An aspartate at the start of a helix, just past a glycine turn, marks this site on bacterial holo-[acyl-carrier-protein] synthase. Around it lies a mostly helical surface, bound here by a modelled nanobody. All structures and outcomes are computed predictions, and experiments might show different effects.

Target: MGESSNIRVGIDLVRISAIAESLASFGDRFLHRVFTEAEVTYCMSAPMLVSSRLAVRFAAKEATRKALRLDGVGWRDIEVVRQPDGACDIELHGATMAKCGAGRLALSMSHEGDHATAVVIADRNRQ

Starting nanobody: DVQLVESGGGLVQPGGSLRLSCAASESSISDLILAWYRQGPGEQRELVAVILSNGSAYYADSVKGRFTISRDNAKNMVYLLMSNLRPEDTAVYYCNRFSFVPWGQGTQVTVSS

Predicted starting complex, target first:
Amino acid sequence: MGESSNIRVGIDLVRISAIAESLASFGDRFLHRVFTEAEVTYCMSAPMLVSSRLAVRFAAKEATRKALRLDGVGWRDIEVVRQPDGACDIELHGATMAKCGAGRLALSMSHEGDHATAVVIADRNRQ
Amino acid sequence: DVQLVESGGGLVQPGGSLRLSCAASESSISDLILAWYRQGPGEQRELVAVILSNGSAYYADSVKGRFTISRDNAKNMVYLLMSNLRPEDTAVYYCNRFSFVPWGQGTQVTVSS
């Protein structure tokens, strides 16, 4: 008989000011290297919140990589998607989707002061 | 590093228009995200408009529909066209790289009858 569950957790903590510095230094190259067009459009829709919105999404991508133990995957392959009720989920794309397959990922994000954090729980249970 | 200098401010009547200019030197703005900010009397500095390198523009709600940000990468210039100006638009206006902390001198815009 197999294991009852295979739960993994990833967490990341990001300085919002570090994201702001990257935007100031690298501009659009940073934005489009790390974030999908949908993510950029959402984050830029409230210009005063851009750095915090990007920071939590960066943390979510890092937390996902940790939870799934991924190396070398593209940042844009891990997308934070916003649901109509305001909840956010992780969507995997491209080679990352092919490698990991469909699985259950849960995401929570928060920020306070100059810090943004995200937690990802991966349920990789197979029977 | 890029140096940004604002100009074009002045005194204007309500309903009037002004075009602010931001001249870049020392390096190209082609890959940078540029922004206009403003700070009115006794107020905190606020973001007015942002423009990506591809020309996509985003605006604060208070100026949407009245202000237009644009860029000319070949001339290393950023502009803010302000139309239908109101007394509450009175502020020092700053051009800067989006999210960059050190600020220039700014250019004063005064909207008064």

Residues are numbered sequentially along each chain, not by an antibody scheme. Mutations always refer to the binder, and each variant is made from and compared with the current lead, initially the starting nanobody.

## Variant 1

With p.Leu32Asn, the modelled interaction gets much weaker, and no reliable pose emerges. This CDR1 leucine only grazes target Ala24, Ser25 and Gly27, so its contacts explain little; it may instead support the loop's shape.

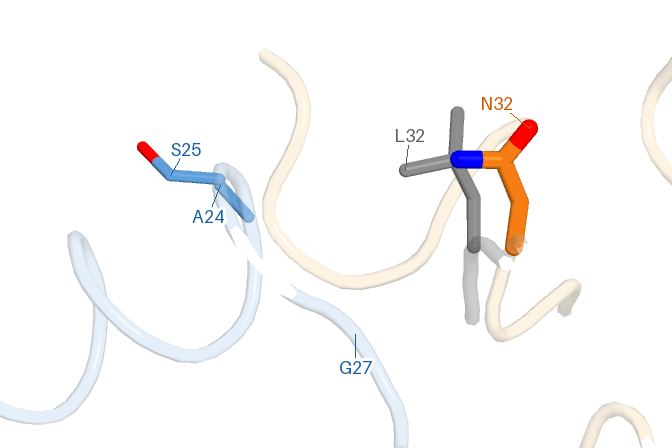
Close-up of p.Leu32Asn near target Ala24, Ser25 and Gly27, with the old side chain gray, the new one orange and target residues blue. In every panel, a dashed line is a polar contact in that particular model; the description keeps to bonds found in a majority of the models.

## Variant 2

The mutation p.Ser99Asp greatly weakens the modelled interaction and leaves the pose uncertain. The CDR3 serine rests against target Ala20, a nonpolar neighbour that probably cannot compensate for burying a charge.

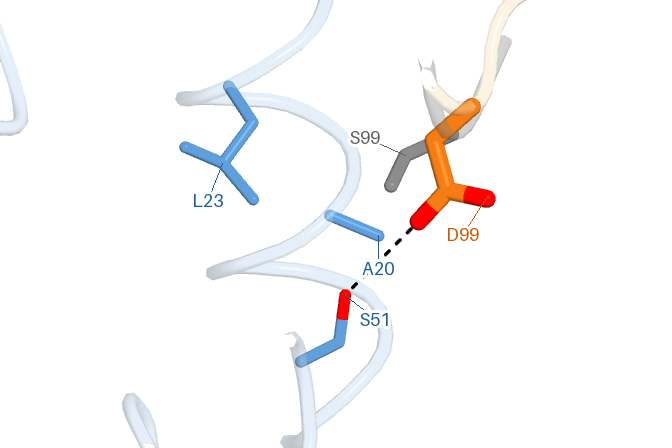
Position of p.Ser99Asp beside target Ala20, Leu23 and Ser51.

## Variant 3

For p.Tyr58Phe, the modelled interaction is weaker, with no dependable pose. The CDR2 tyrosine lies against target Met44. Phenylalanine keeps the ring, which suggests that the hydroxyl matters, although the contacts do not show why.

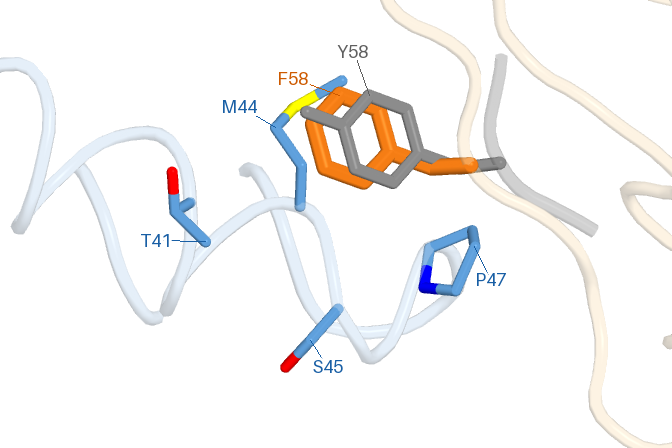
View of p.Tyr58Phe with target Thr41, Met44, Ser45 and Pro47.

## Variant 4

Introducing p.Ser53Gly strengthens the modelled interaction. CDR2 gives up the serine's side-chain hydrogen bond and packing with target Asp28 but keeps its backbone hydrogen bond, while binder Asp31 gains packing against target Arg29. Glycine may let the loop settle more comfortably. This variant becomes the current lead.

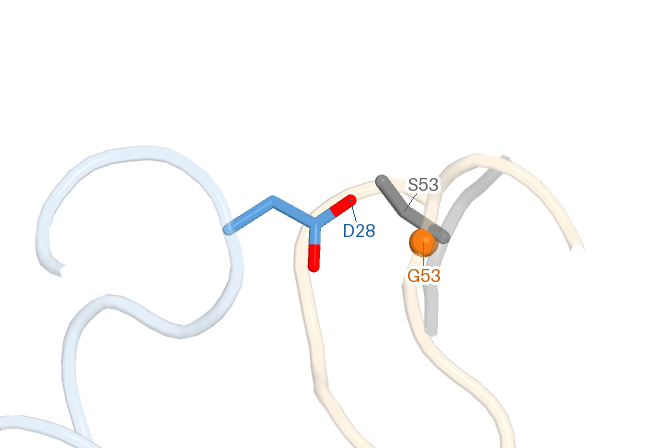
Close-up of p.Ser53Gly at target Asp28.

## Variant 5

After p.Ile33Val, the modelled interaction is about the same. The shorter CDR1 side chain still meets target Gly27 but loses target Leu31, while binder Leu52 gains contact with target Met44, perhaps compensating. The current lead keeps isoleucine.

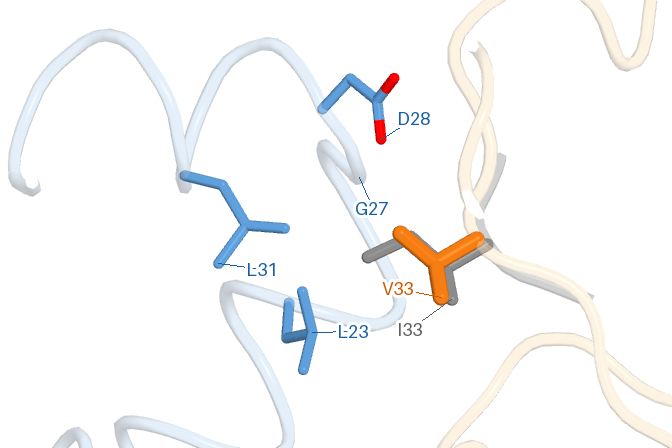
View of p.Ile33Val among target Leu23, Gly27, Asp28 and Leu31.

## Variant 6

The pair p.Leu32Ile + p.Ser99Trp makes the modelled interaction far weaker, and the binder cannot be placed with confidence. Previously, binder Leu32 brushes target Ala24 and Ser25, and binder Ser99 meets target Ala20. Altered branching in CDR1 or excess bulk in CDR3 could be responsible.

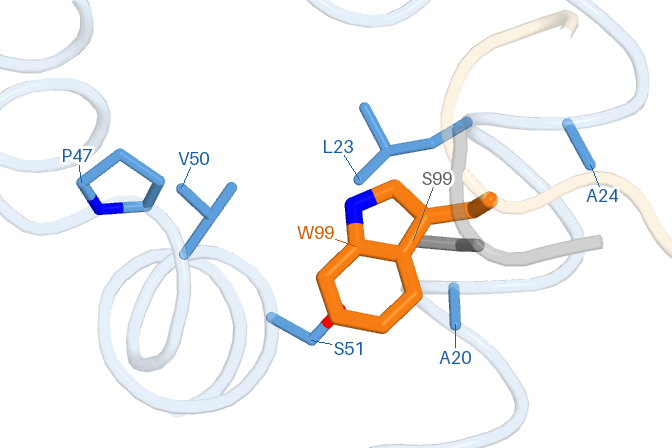
The p.Ser99Trp mutation amid target Ala20, Leu23, Val50 and Ser51.

## Variant 7

With p.Asn54Arg + p.Ser99Phe, the modelled interaction gets stronger. In CDR2, Arg54 retains the backbone hydrogen bond to target Asp28, and adds packing on target His32 and a salt bridge to target Glu37. In CDR3, Phe99 reaches beyond target Ala20 to Leu23 and Ser51, while binder Phe98 loses that leucine. Either charge pairing or fuller packing could account for the gain, and both mutations are carried forward.

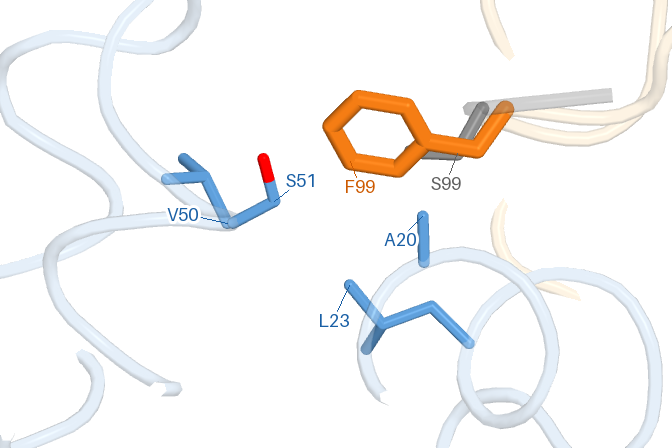
Close-up of p.Ser99Phe with target Ala20, Leu23, Val50 and Ser51.

## Variant 8

Combining p.Asp31Gly + p.Phe98Ile yields a stronger modelled interaction. Binder Gly31 forfeits the aspartate's salt bridge and packing with target Arg29 but preserves the backbone-to-backbone hydrogen bond with target Asp28. Binder Ile98 contacts target Leu23, where phenylalanine had been touching target Met44 and Val50. The smaller residue may fit better beside binder Phe99, though the two effects cannot be separated. Both enter the current lead.

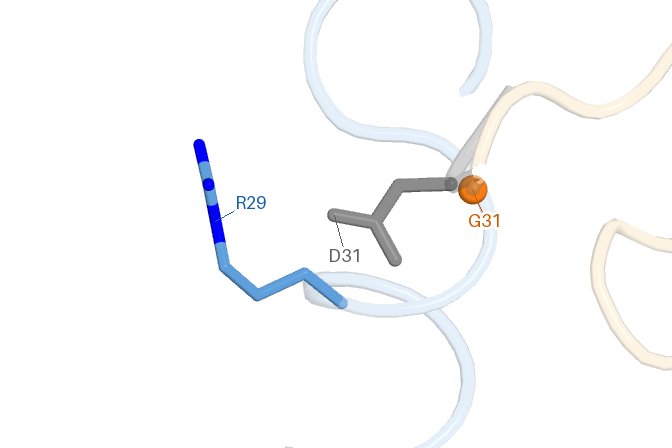
View of p.Asp31Gly next to target Arg29.

## Variant 9

The mutation p.Phe100Tyr leaves the modelled interaction essentially unchanged. Tyrosine sits against target Ala24, which phenylalanine only skims, but this CDR3 contact appears peripheral. Phenylalanine stays.

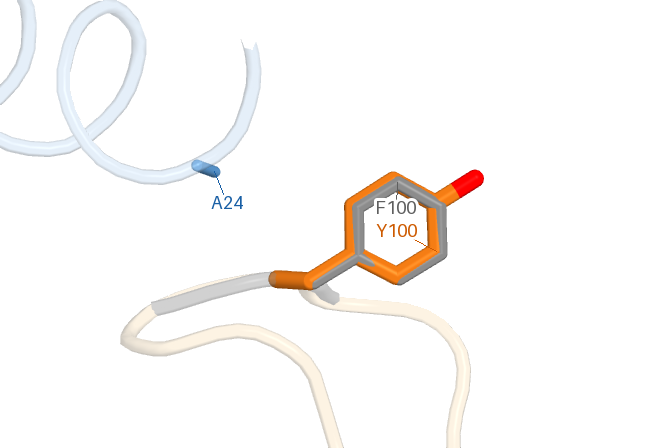
Close-up of p.Phe100Tyr by target Ala24.

## Variant 10

With p.Val50Ile, the modelled interaction grows stronger. The CDR2 valine scarcely reaches target Pro47, whereas isoleucine presses against both Pro47 and Met44 of the target. The added carbon probably fills a hydrophobic gap, and the current lead takes it on.

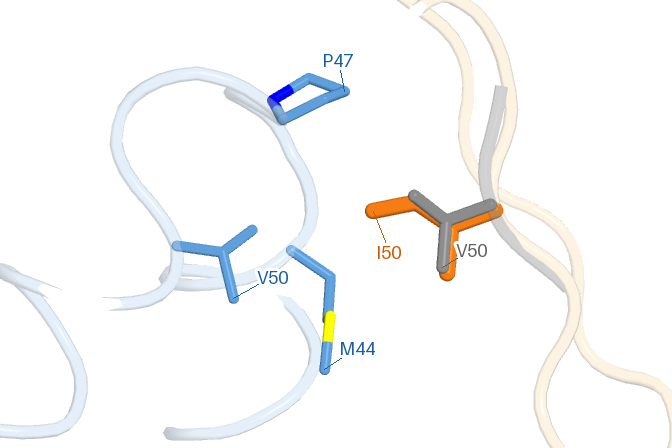
The p.Val50Ile mutation facing target Met44, Pro47 and Val50.

## Variant 11

Together, p.Ile50Met + p.Arg54His weaken the modelled interaction. Methionine keeps the contacts with target Met44 and Pro47. Histidine retains the backbone bond to target Asp28 and adds another hydrogen bond there, but loses arginine's salt bridge to target Glu37 and its hydrogen bond and packing with target His32. These losses are a plausible cause, although methionine's flexibility may also cost something. Neither mutation is kept.

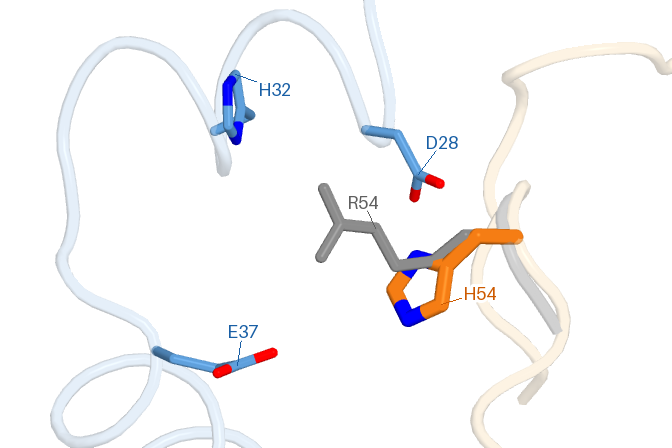
View of p.Arg54His with target Asp28, His32 and Glu37.

## Variant 12

Little changes in the modelled interaction with p.Leu52Thr. The CDR2 leucine nestles against target Leu31 and Met44, while threonine only brushes these and target Asp28. That packing therefore seems dispensable, but leucine remains in the current lead.

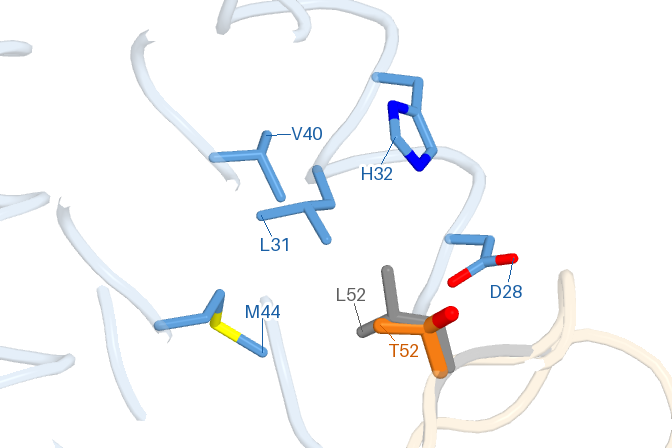
Close-up of p.Leu52Thr among target Asp28, Leu31, His32, Val40 and Met44.

## Variant 13

For p.Ile50Leu, the modelled interaction holds roughly steady. Leucine covers target Met44 and Pro47 as isoleucine does, suggesting that reach matters more here than the position of the branch. Isoleucine is retained.

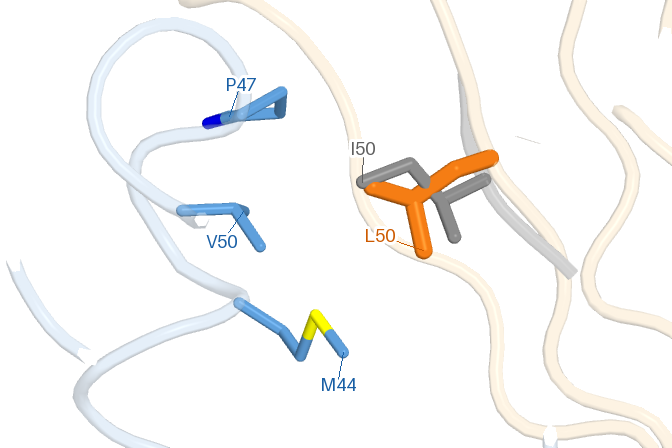
View of p.Ile50Leu against target Met44, Pro47 and Val50.

## Variant 14

The mutation p.Ile98Ser sharply weakens the modelled interaction, leaving no trustworthy pose. Isoleucine shields target Leu23, and a small polar serine probably cannot replace that hydrophobic contact.

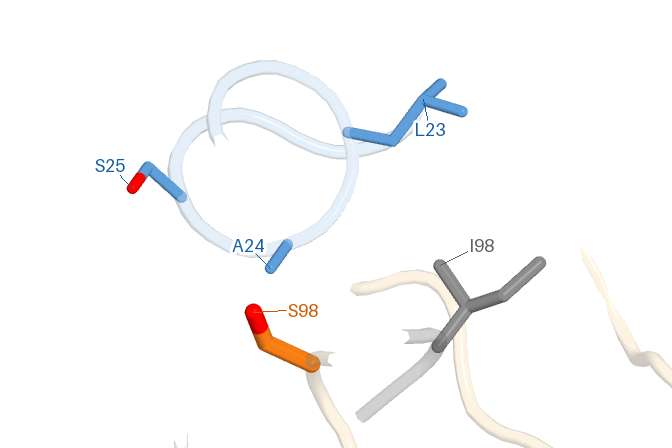
The p.Ile98Ser variant laid onto the earlier design's pose, near target Leu23, Ala24 and Ser25.

## Variant 15

After p.Arg97Asp, the modelled interaction is much weaker and the pose is unresolved. The CDR3 arginine hydrogen-bonds to the backbone of target Ala24, near the end of a helix. Aspartate is shorter and cannot donate to a backbone carbonyl, which likely explains the loss.

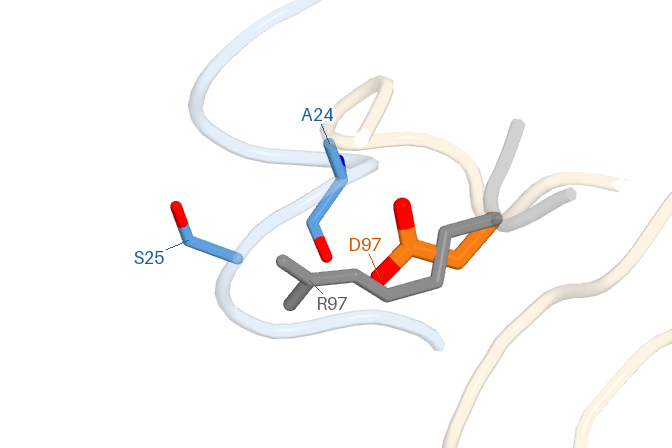
The p.Arg97Asp variant overlaid on the earlier design's pose, with target Ala24 and Ser25.

## Variant 16

A far weaker modelled interaction follows p.Ile33Leu + p.Tyr59Ile. Binder Leu33 keeps target Gly27 but trades target Leu31 for Asp28. In CDR2, the light touch on target Ser45 and Pro47 shrinks to Pro47 alone, and binder Arg54 loses its hydrogen bond to target His32. These modest shifts do not fully explain the drop or single out either mutation.

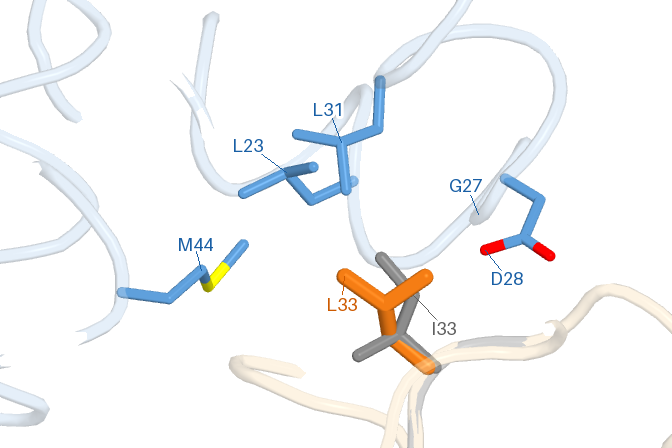
Close-up of p.Ile33Leu among target Leu23, Gly27, Asp28, Leu31 and Met44.

## Variant 17

With p.Phe99Tyr, the modelled interaction stays much as it was. Both rings contact target Ala20, Leu23, Val50 and Ser51. The hydroxyl adds a hydrogen bond to the Ser51 backbone, perhaps offset by the cost of shedding water. Phenylalanine is kept.

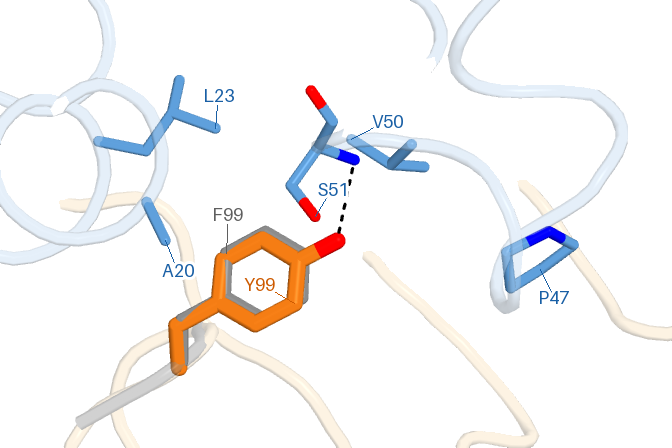
View of p.Phe99Tyr with target Ala20, Leu23, Pro47, Val50 and Ser51.

## The final design

The best design overall is variant 10, carrying p.Asp31Gly + p.Val50Ile + p.Ser53Gly + p.Asn54Arg + p.Phe98Ile + p.Ser99Phe. Its modelled interaction is far stronger than that of the starting nanobody, and its interface is predicted with confidence.

Final nanobody: DVQLVESGGGLVQPGGSLRLSCAASESSISGLILAWYRQGPGEQRELVAIILGRGSAYYADSVKGRFTISRDNAKNMVYLLMSNLRPEDTAVYYCNRIFFVPWGQGTQVTVSS

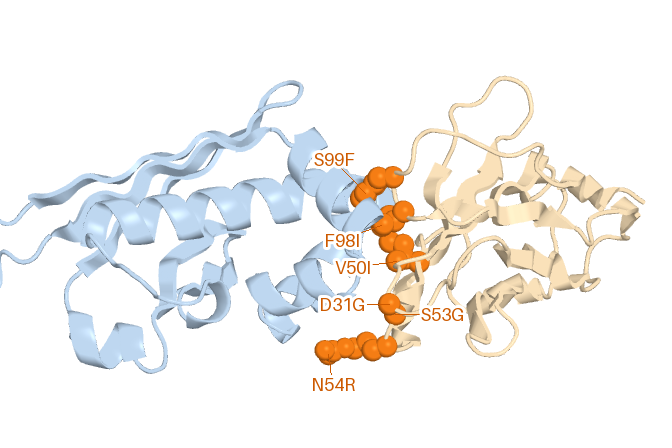
The whole final complex, with the target pale blue, the binder pale orange and side chains that differ from the start as orange spheres.

## What the predictions favor

The predictions favor hydrophobic cover on two patches. Around target Ala20, Leu23, Val50 and Ser51, that means isoleucine at binder position 98 and phenylalanine or tyrosine at 99. At target Met44 and Pro47, it means isoleucine or leucine at binder position 50, flanked by Tyr58 and framework Leu47.

Target Asp28 is held through the backbone of binder Gly31, Gly53 and Arg54. The favored polar side chains are arginines: binder Arg54 reaching target His32 and Glu37, and binder Arg97 meeting the target Ala24 backbone. Binder Leu32 is best left alone despite its slight contact, whereas valine at 33, threonine at 52 and tyrosine at 100 are each tolerated.

The models disfavor aspartate at binder position 97 or 99, serine at 98, asparagine at 32 and phenylalanine at 58. They also disfavor Ile32 with Trp99, Met50 with His54, and Leu33 with Ile59, though only as pairs. An extra hydrogen bond alone does not assure a stronger predicted interaction.